The site on this bAvd family protein, a diversity-generating retroelement protein from Bacteroidota, poses an awkward chemical problem. Its mostly helical surface mixes acidic and basic side chains with a few nonpolar ones, and a binder must make up for the water it strips from each charge it covers.

Target sequence: MRNFRAWDIYTDGMEFVKDIYLLTKELPKEEIYGLSSQIRRAVISIVNNMAEGAAKSSSKDFNRFLEMSLGSAFEVETLLKIIQDLDYGDTETIRQLIEKVKSLERRINAFIQKIKKEDINV

The binder was an antibody Fv, starting from: VH: QVQLVQSGAEVKKPGASVKVSCKAFGYTFTSYFIHWVRQAPGQGLEWVGWIRPGAGSTRYAQKFQGRVTMTRDTSISTAYMELSRLRSDDTAVYYCARGPLDLIFGPDSWGQGTMVTVSS VL: DIQMTQSPSSVSASVGDRVTIACQASQYVLRFLNWYQQRPGKAPQLLIYAADTLHSGVPSRFSGSGSGTDFTLTINSLQPEDFATYYCQQGIQSPHTFGGGTKLEIK

Predicted complex (target, then binder):
Amino acid sequence: MRNFRAWDIYTDGMEFVKDIYLLTKELPKEEIYGLSSQIRRAVISIVNNMAEGAAKSSSKDFNRFLEMSLGSAFEVETLLKIIQDLDYGDTETIRQLIEKVKSLERRINAFIQKIKKEDINV
Amino acid sequence: QVQLVQSGAEVKKPGASVKVSCKAFGYTFTSYFIHWVRQAPGQGLEWVGWIRPGAGSTRYAQKFQGRVTMTRDTSISTAYMELSRLRSDDTAVYYCARGPLDLIFGPDSWGQGTMVTVSS
Amino acid sequence: DIQMTQSPSSVSASVGDRVTIACQASQYVLRFLNWYQQRPGKAPQLLIYAADTLHSGVPSRFSGSGSGTDFTLTINSLQPEDFATYYCQQGIQSPHTFGGGTKLEIK
Repeated sequence: MRNFRAWDIYTDGMEFVKDIYLLTKELPKEEIYGLSSQIRRAVISIVNNMAEGAAKSSSKDFNRFLEMSLGSAFEVETLLKIIQDLDYGDTETIRQLIEKVKSLERRINAFIQKIKKEDINV
Repeated sequence: QVQLVQSGAEVKKPGASVKVSCKAFGYTFTSYFIHWVRQAPGQGLEWVGWIRPGAGSTRYAQKFQGRVTMTRDTSISTAYMELSRLRSDDTAVYYCARGPLDLIFGPDSWGQGTMVTVSS
Repeated sequence: DIQMTQSPSSVSASVGDRVTIACQASQYVLRFLNWYQQRPGKAPQLLIYAADTLHSGVPSRFSGSGSGTDFTLTINSLQPEDFATYYCQQGIQSPHTFGGGTKLEIK
């Protein structure tokens, strides 16, 4: 039915999870239970919500989970901006991760808008 | 006006490499993916991969993984595709085409194509 | 990989005819389906994206429909310049595969 595992949105999201985990290894040790923990949970939620949504029988329920995925992406963007403002990590790496999450946000939103417009059983 | 201008035709022997260039005009180079698509003589279109010029990240079709390398030079708005260990069945026209970063829709502007001929 | 199957592989039609080209995906692609026109010796040109949205400058005689796995391109009132090969392409996952093409010949 929904073969979501190979979709670019999902595979790019999974790659982004890895990117965020690598970043968090460069954060100060005092952030292990702070920013590192928060951003890891949020980034995993991006892809978990995509997967859970793909299992729903209706397009409306699928969209509800895609909206939660988008919300998690906004949370990751916000956490990256906090990390940037605190001068943590490599400046160029943080800038590129912010660009990546914004791209992912736009792609998730495009999915939401196309499914909502058609209201089809996919 | 958006334009993609590719390097000229190449003739190569089996086992060699080829590097095709694609220079972008009339838009912000880092705001779009560059896709590479090939077409063997008398055949259909085959997607090779894409590069995101801002970050330099790439995605390749599995059949080209390990033989293709896509790069870019943002200072001259130019993308490159290098294909190594060429075989006769790599003979094709290679196109570059731009696609939106924030939509997963296909390429909207295409280069003129670069004929690559692989013969012994 | 998502296999894209076009039918027919070729068609002959007269100026003024209505032509319909079908494209079927092996998996759901939602509405992420593009159509391209390729004239002999030329690069492909984007005709329709998102299943049914005409690209800028494309005549209104072209239309697209479908979602999920089954899509059609329709040309109403065929013109001589419509002689070309038409390709569908899915954009939901890599590789962004194309259909095998439909060659349209004008009688």

All structures and effects described here were computed, by predicting each complex and evaluating its interface, and none was measured. Binder residues are labelled VH or VL, and residues without a chain label belong to the target. Numbering is sequential along each chain and follows no antibody scheme. Each mutant was built on, and compared with, the best design so far, called the reference.

## Mutant 1: VH R52G and VL F32R

The combination of VH R52G in CDR-H2 and VL F32R in CDR-L1 was predicted to bind worse than the starting design. Neither Fv could be placed reliably on the target, so there were no contacts to explain the drop or to assign it to one mutation. The start remained the reference.

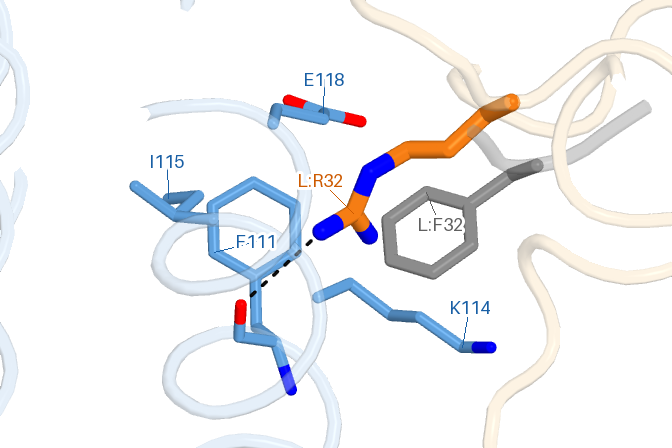
VL F32R is shown with the old side chain in gray, the new one in orange, and target residues F111, K114, I115 and E118 in blue. Throughout, dashed lines are the polar contacts of just the one model drawn; a bond that most other predictions lack is treated as absent in the text.

## Mutant 2: VL Y28W

VL Y28W, in CDR-L1, left predicted binding about the same. The tryptophan only grazed W7 and E118, which suggests that the larger ring found little surface to bury. The tyrosine, whose own contacts were uncertain, was kept.

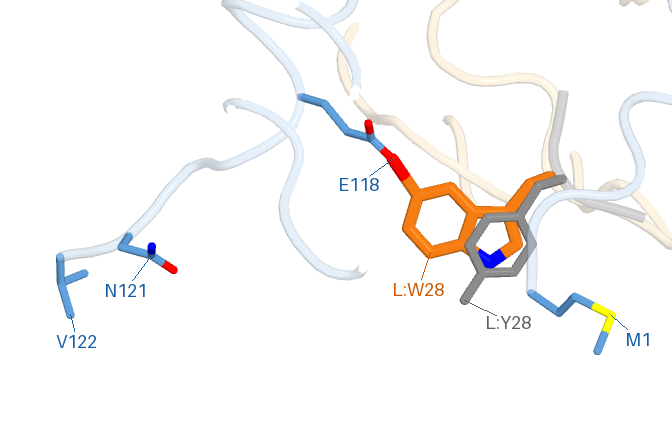
VL Y28W is shown with target residues M1, E118, N121 and V122.

## Mutant 3: VL R31A

VL R31A, in the same loop, was favored by the calculation and became the reference. The arginine version had no dependable binding geometry, whereas the alanine rested against K114. A positive side chain so near a lysine would be expected to repel it, so removing the charge may have let CDR-L1 settle onto the helix.

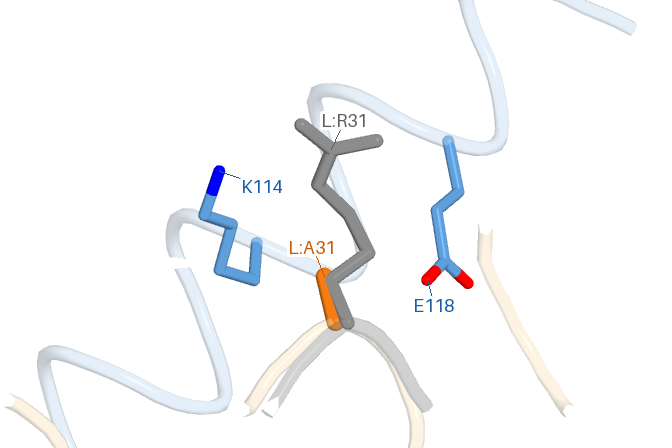
VL R31A is shown with target residues K114 and E118.

## Mutant 4: VL F32I

At the next position, VL F32I made no appreciable difference to the prediction and was not adopted. Phenylalanine had lain against both F111 and K114, and isoleucine kept only the F111 contact. An aliphatic side chain apparently served about as well as an aromatic one on this nonpolar patch.

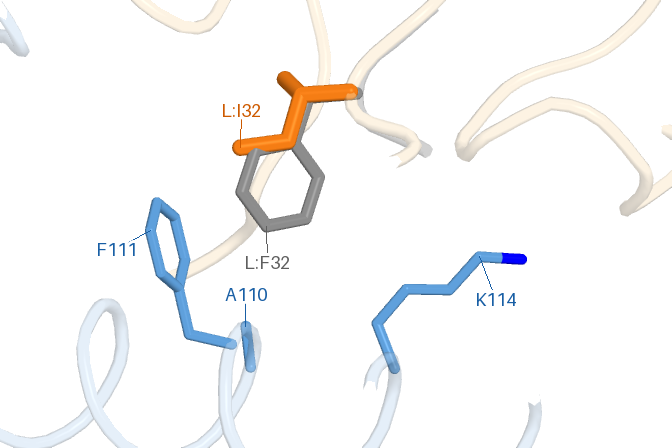
VL F32I is shown with target residues A110, F111 and K114.

## Mutant 5: VH I104Y

The CDR-H3 mutation VH I104Y was predicted to bind about as well as the reference. Isoleucine had packed against A110 and F111. Tyrosine instead leaned on D8 and R107 and hydrogen-bonded to D12 and R107, while VH R52 gained a salt bridge to D12. The new polar contacts may only have repaid the lost nonpolar packing and the cost of shedding water. Isoleucine stayed.

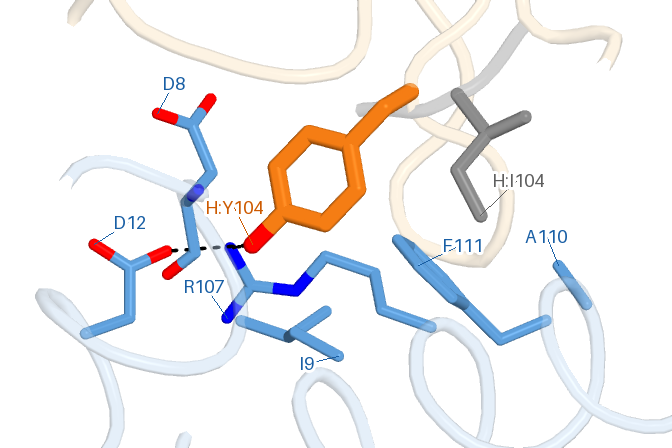
VH I104Y is shown with target residues including D8, D12, R107, A110 and F111.

## Mutant 6: VH D102Y

VH D102Y, also in CDR-H3, was strongly disfavored by the calculation. Aspartate had sat against R106 and R107, and with tyrosine the complex no longer had a reliable pose. A small acid suits a pair of arginines, so lost charge, added bulk or both could have been responsible.

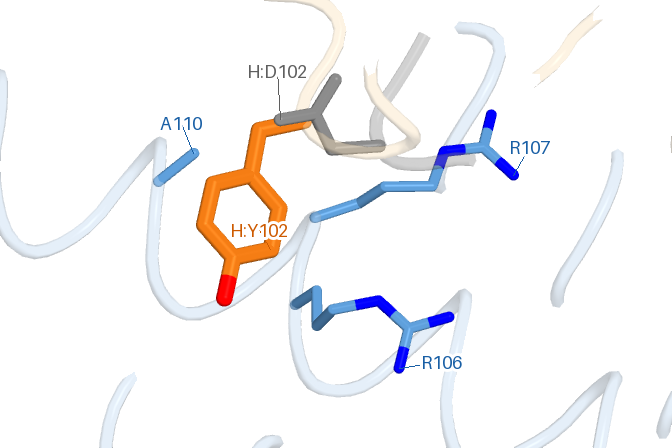
VH D102Y is shown with target residues R106, R107 and A110.

## Mutant 7: VH D102N

With VH D102N, the Fv was predicted to bind worse. Asparagine touched A110 in place of the two arginines. Because it is nearly the same size as aspartate but neutral, this result points to the negative charge as useful, even though the aspartate had shown no salt bridge. Tyrosine's bulk may explain its larger penalty. VH D102 was retained.

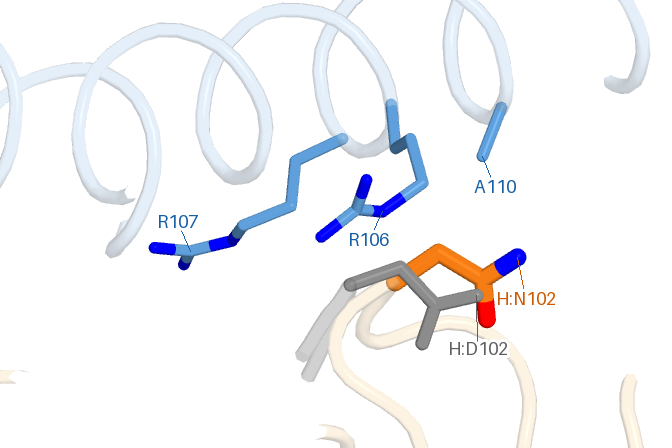
VH D102N is shown with target residues R106, R107 and A110.

## Mutant 8: VH R52F

VH R52F, in CDR-H2, was predicted to bind far better. Arginine had made a salt bridge to E99 and a hydrogen bond to S103, and phenylalanine packed against those same residues. The surrounding loop also engaged: VH W50 met D12, VH A55 met Q96, and the VH G54 backbone hydrogen-bonded to R95. Elsewhere, VL L30 lost its contact with I115.

An exposed salt bridge is often worth little because water competes for both partners. A flat ring against the carbon portions of the target's side chains probably seated the whole loop more closely. This mutation joined VL R31A in the reference.

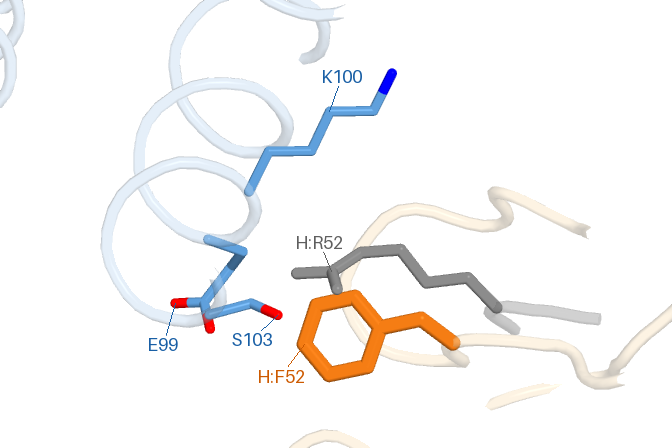
VH R52F is shown with target residues E99, K100 and S103.

## Mutant 9: VH F33Y

Adding a hydroxyl in CDR-H1 through VH F33Y was disfavored by the calculation. Phenylalanine had rested on R107, whereas tyrosine hydrogen-bonded to S103, and VH I104 came away from F111. The new bond seemingly did not cover the loss of packing, and phenylalanine was kept.

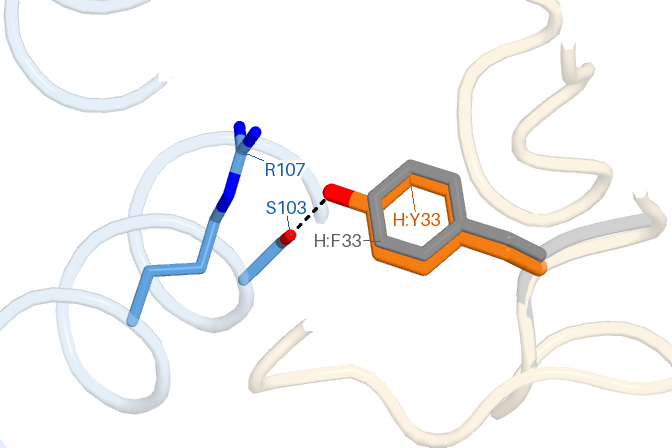
VH F33Y is shown with target residues S103 and R107.

## Mutant 10: VH G54D and VL Q93F

Pairing VH G54D in CDR-H2 with VL Q93F in CDR-L3 gave a mutant predicted to bind far worse, and both mutations were dropped. In the reference, the glycine backbone bonded to R95 and the glutamine lay against A6 and W7. The mutant could not be positioned with confidence. Replacing glycine can strain a turn and a rigid ring can crowd its neighbors, but neither mutation was tested alone.

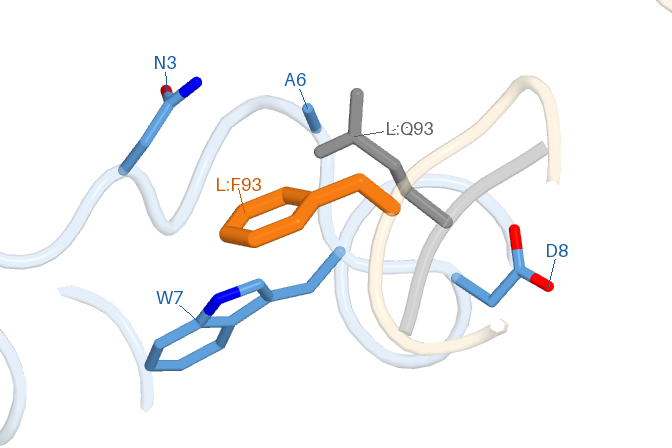
VL Q93F is shown with target residues N3, A6, W7 and D8.

## Mutant 11: VH L103F

VH L103F, in CDR-H3, was essentially neutral in the calculation. Neither leucine nor phenylalanine held a consistent contact with the target in this background. VL L30 regained I115 while VH I104 lost F111, possibly an even trade. Leucine remained in the reference.

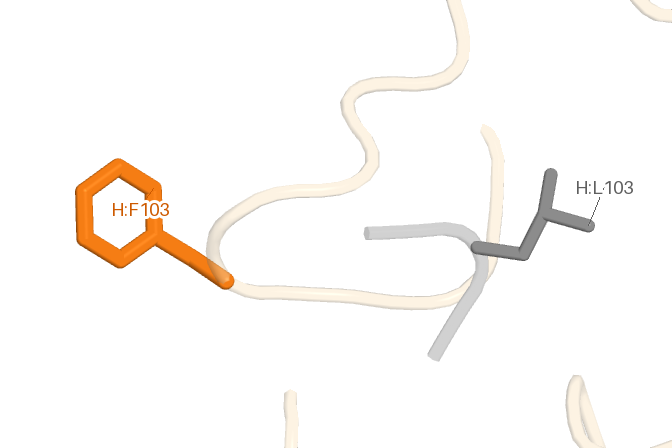
VH L103F is shown with the old binder laid onto the new pose and no target residue near enough to draw.

## Mutant 12: VL F32H

The CDR-L1 mutation VL F32H was predicted to bind far worse and was discarded. Histidine kept the phenylalanine's contact with F111 but not with K114. VH I104 also lost F111, and VL L30 picked up I115.

Losing K114 is a weak explanation by itself, since isoleucine had lost it without penalty in an earlier reference. More plausibly, burying a polar ring against F111 was costly. A preference for nonpolar residues would also fit mutant 1, although its arginine came with a second mutation.

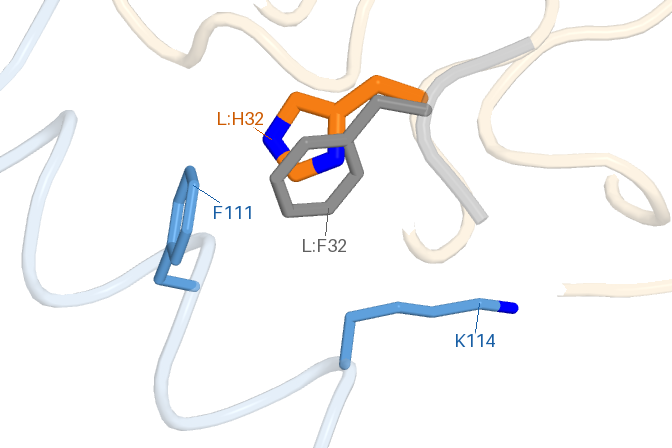
VL F32H is shown with target residues F111 and K114.

## Mutant 13: VH F33R and VH R59F

Together, VH F33R in CDR-H1 and VH R59F in CDR-H2 were disfavored by the calculation. The new VH R33 formed salt bridges with D8 and D12, but brought a positive charge close to R107, where phenylalanine had packed. VH R59 had paired with D12 and E15, and its replacement found no lasting partner.

The pose also shifted. VH W50 left D12 and VH F52 left E99 and S103, while VL Y28 reached E118 and VL L30 reached K114. The gains apparently could not offset the repulsion and the loosened CDR-H2, though each mutation's share was unresolved. Neither was kept.

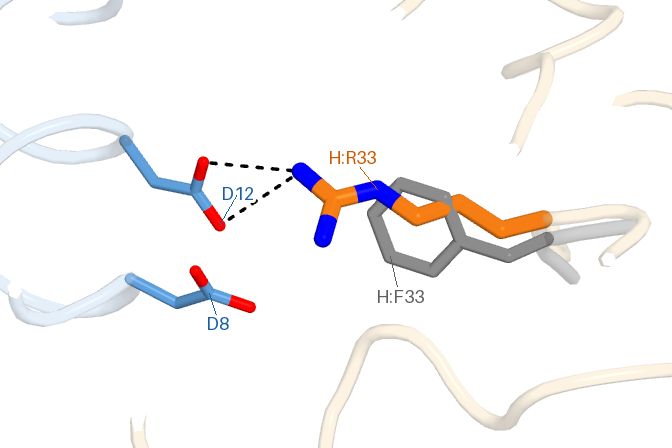
VH F33R is shown with target residues D8 and D12, with the old binder laid onto the new pose.

## Mutant 14: VH L101D and VL A50S

The mutant carrying VH L101D in CDR-H3 and VL A50S in CDR-L2 was predicted to bind better. Leucine had simply packed against S103 and R106. Aspartate hydrogen-bonded to S103, formed a salt bridge with R106, and lay against both R106 and R107. VL A50 had touched K114 and bonded to it through the backbone, and the serine hydrogen-bonded to the same lysine.

Nearby, VH L103 gained packing on A110 and a backbone hydrogen bond to K114, and VH F105 met R107. VH I104 lost F111, and VL D52 lost its salt bridge to K114. Polar partners plausibly suited this basic stretch better, but the credit belongs to the pair. Both mutations entered the reference.

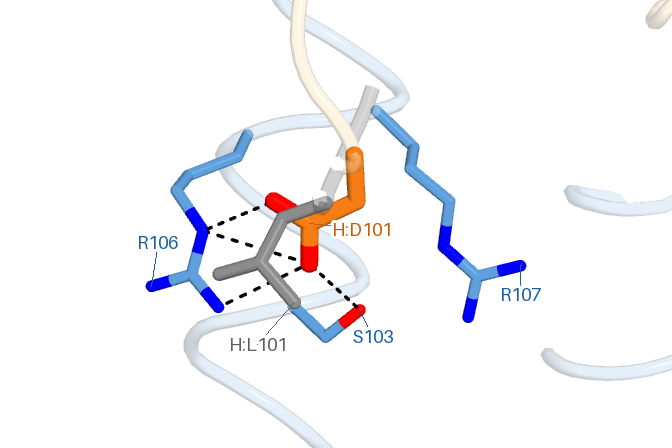
VH L101D is shown with target residues S103, R106 and R107.

## Mutant 15: VL A31E

VL A31E, in CDR-L1, came out about level with the reference in predicted binding. The alanine backbone had hydrogen-bonded to K114, whereas glutamate merely brushed that lysine. VH F33 gained contact with R107, but the hydrogen bonds from VH L103 to K114 and VL T53 to K117 disappeared. Read with mutant 3, this suggests that avoiding a positive charge mattered more here than supplying a negative one. Alanine was retained.

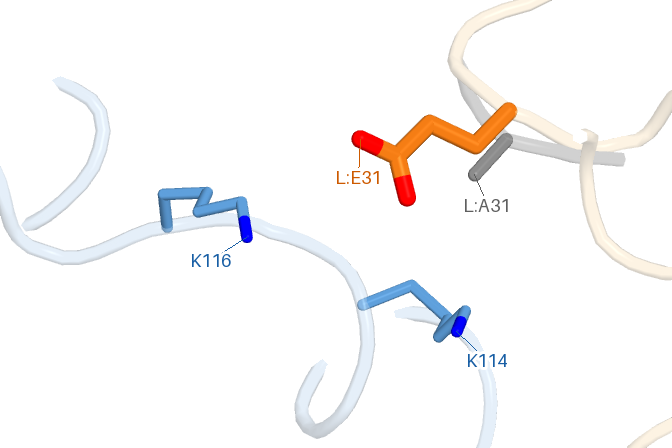
VL A31E is shown with target residues K114 and K116.

## Mutant 16: VH F52V and VL Y28K

Combining VH F52V in CDR-H2 with VL Y28K in CDR-L1 was heavily disfavored by the calculation. Phenylalanine had covered E99 and S103, and tyrosine had hydrogen-bonded to E118, but neither replacement kept a stable contact. VH A55 also lost Q96, and VH D101 lost its bond to S103 and its packing on R107.

In return, VH F33 and VH L103 touched R107, and the VL A31 backbone bonded to E118. Valine may have been too short to stand in for the ring, although the lysine could also have contributed. The reference was unchanged.

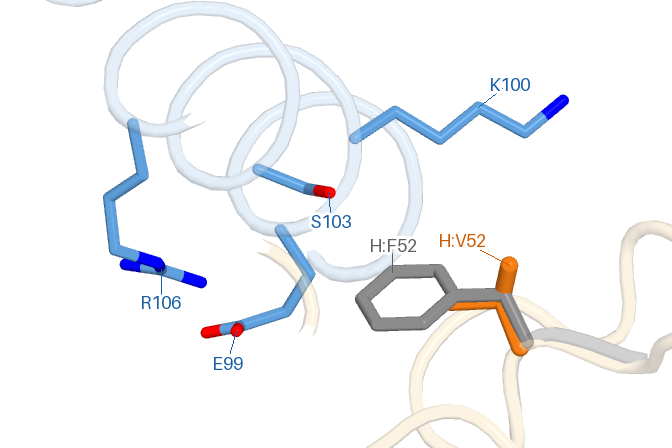
VH F52V is shown with target residues E99, K100, S103 and R106.

## What the predictions favored

The best design overall was mutant 14, which carried VH R52F, VH L101D, VL R31A and VL A50S and was predicted to bind far better than the start, with a confidently modelled interface.

Its sequence was: VH: QVQLVQSGAEVKKPGASVKVSCKAFGYTFTSYFIHWVRQAPGQGLEWVGWIFPGAGSTRYAQKFQGRVTMTRDTSISTAYMELSRLRSDDTAVYYCARGPDDLIFGPDSWGQGTMVTVSS VL: DIQMTQSPSSVSASVGDRVTIACQASQYVLAFLNWYQQRPGKAPQLLIYSADTLHSGVPSRFSGSGSGTDFTLTINSLQPEDFATYYCQQGIQSPHTFGGGTKLEIK

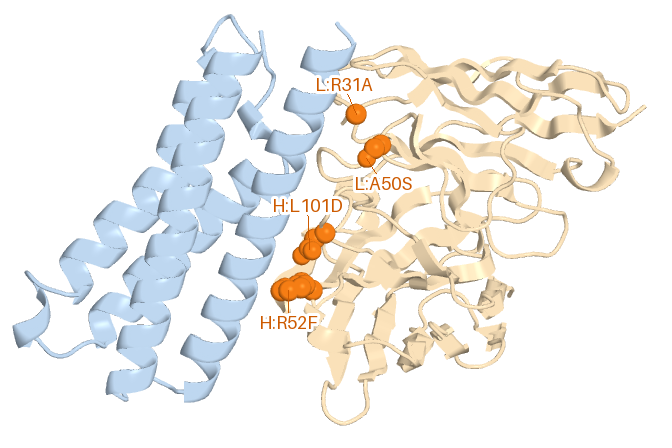
The whole final complex is shown with the target in pale blue, the binder in pale orange, and the side chains that differ from the start as orange spheres.

In VH, the predictions favored an aromatic ring at position 52 against E99 and S103, and small acids in CDR-H3 near R106 and R107. Single mutations supported VH D102, although it showed no steady contact in the final model, while VH D101 was favored only in company with VL S50. VH R59 supplied the positive partner for D12 and E15.

In VL, they favored a nonpolar side chain at position 32 against F111, and alanine or glutamate at position 31 beside K114. The best design also offered polar partners to the end of that helix: VL S50 for K114, VL D52 and VL T53 for K117, and VL Y28 for E118. CDR-L3 packed around W7 and hydrogen-bonded to D8.

The calculations argued against placing arginine beside K114 or, less certainly, R107. They also disfavored neutralizing VH D102, putting a polar side chain at VL position 32, and trading the packing of VH F33 for a hydrogen bond.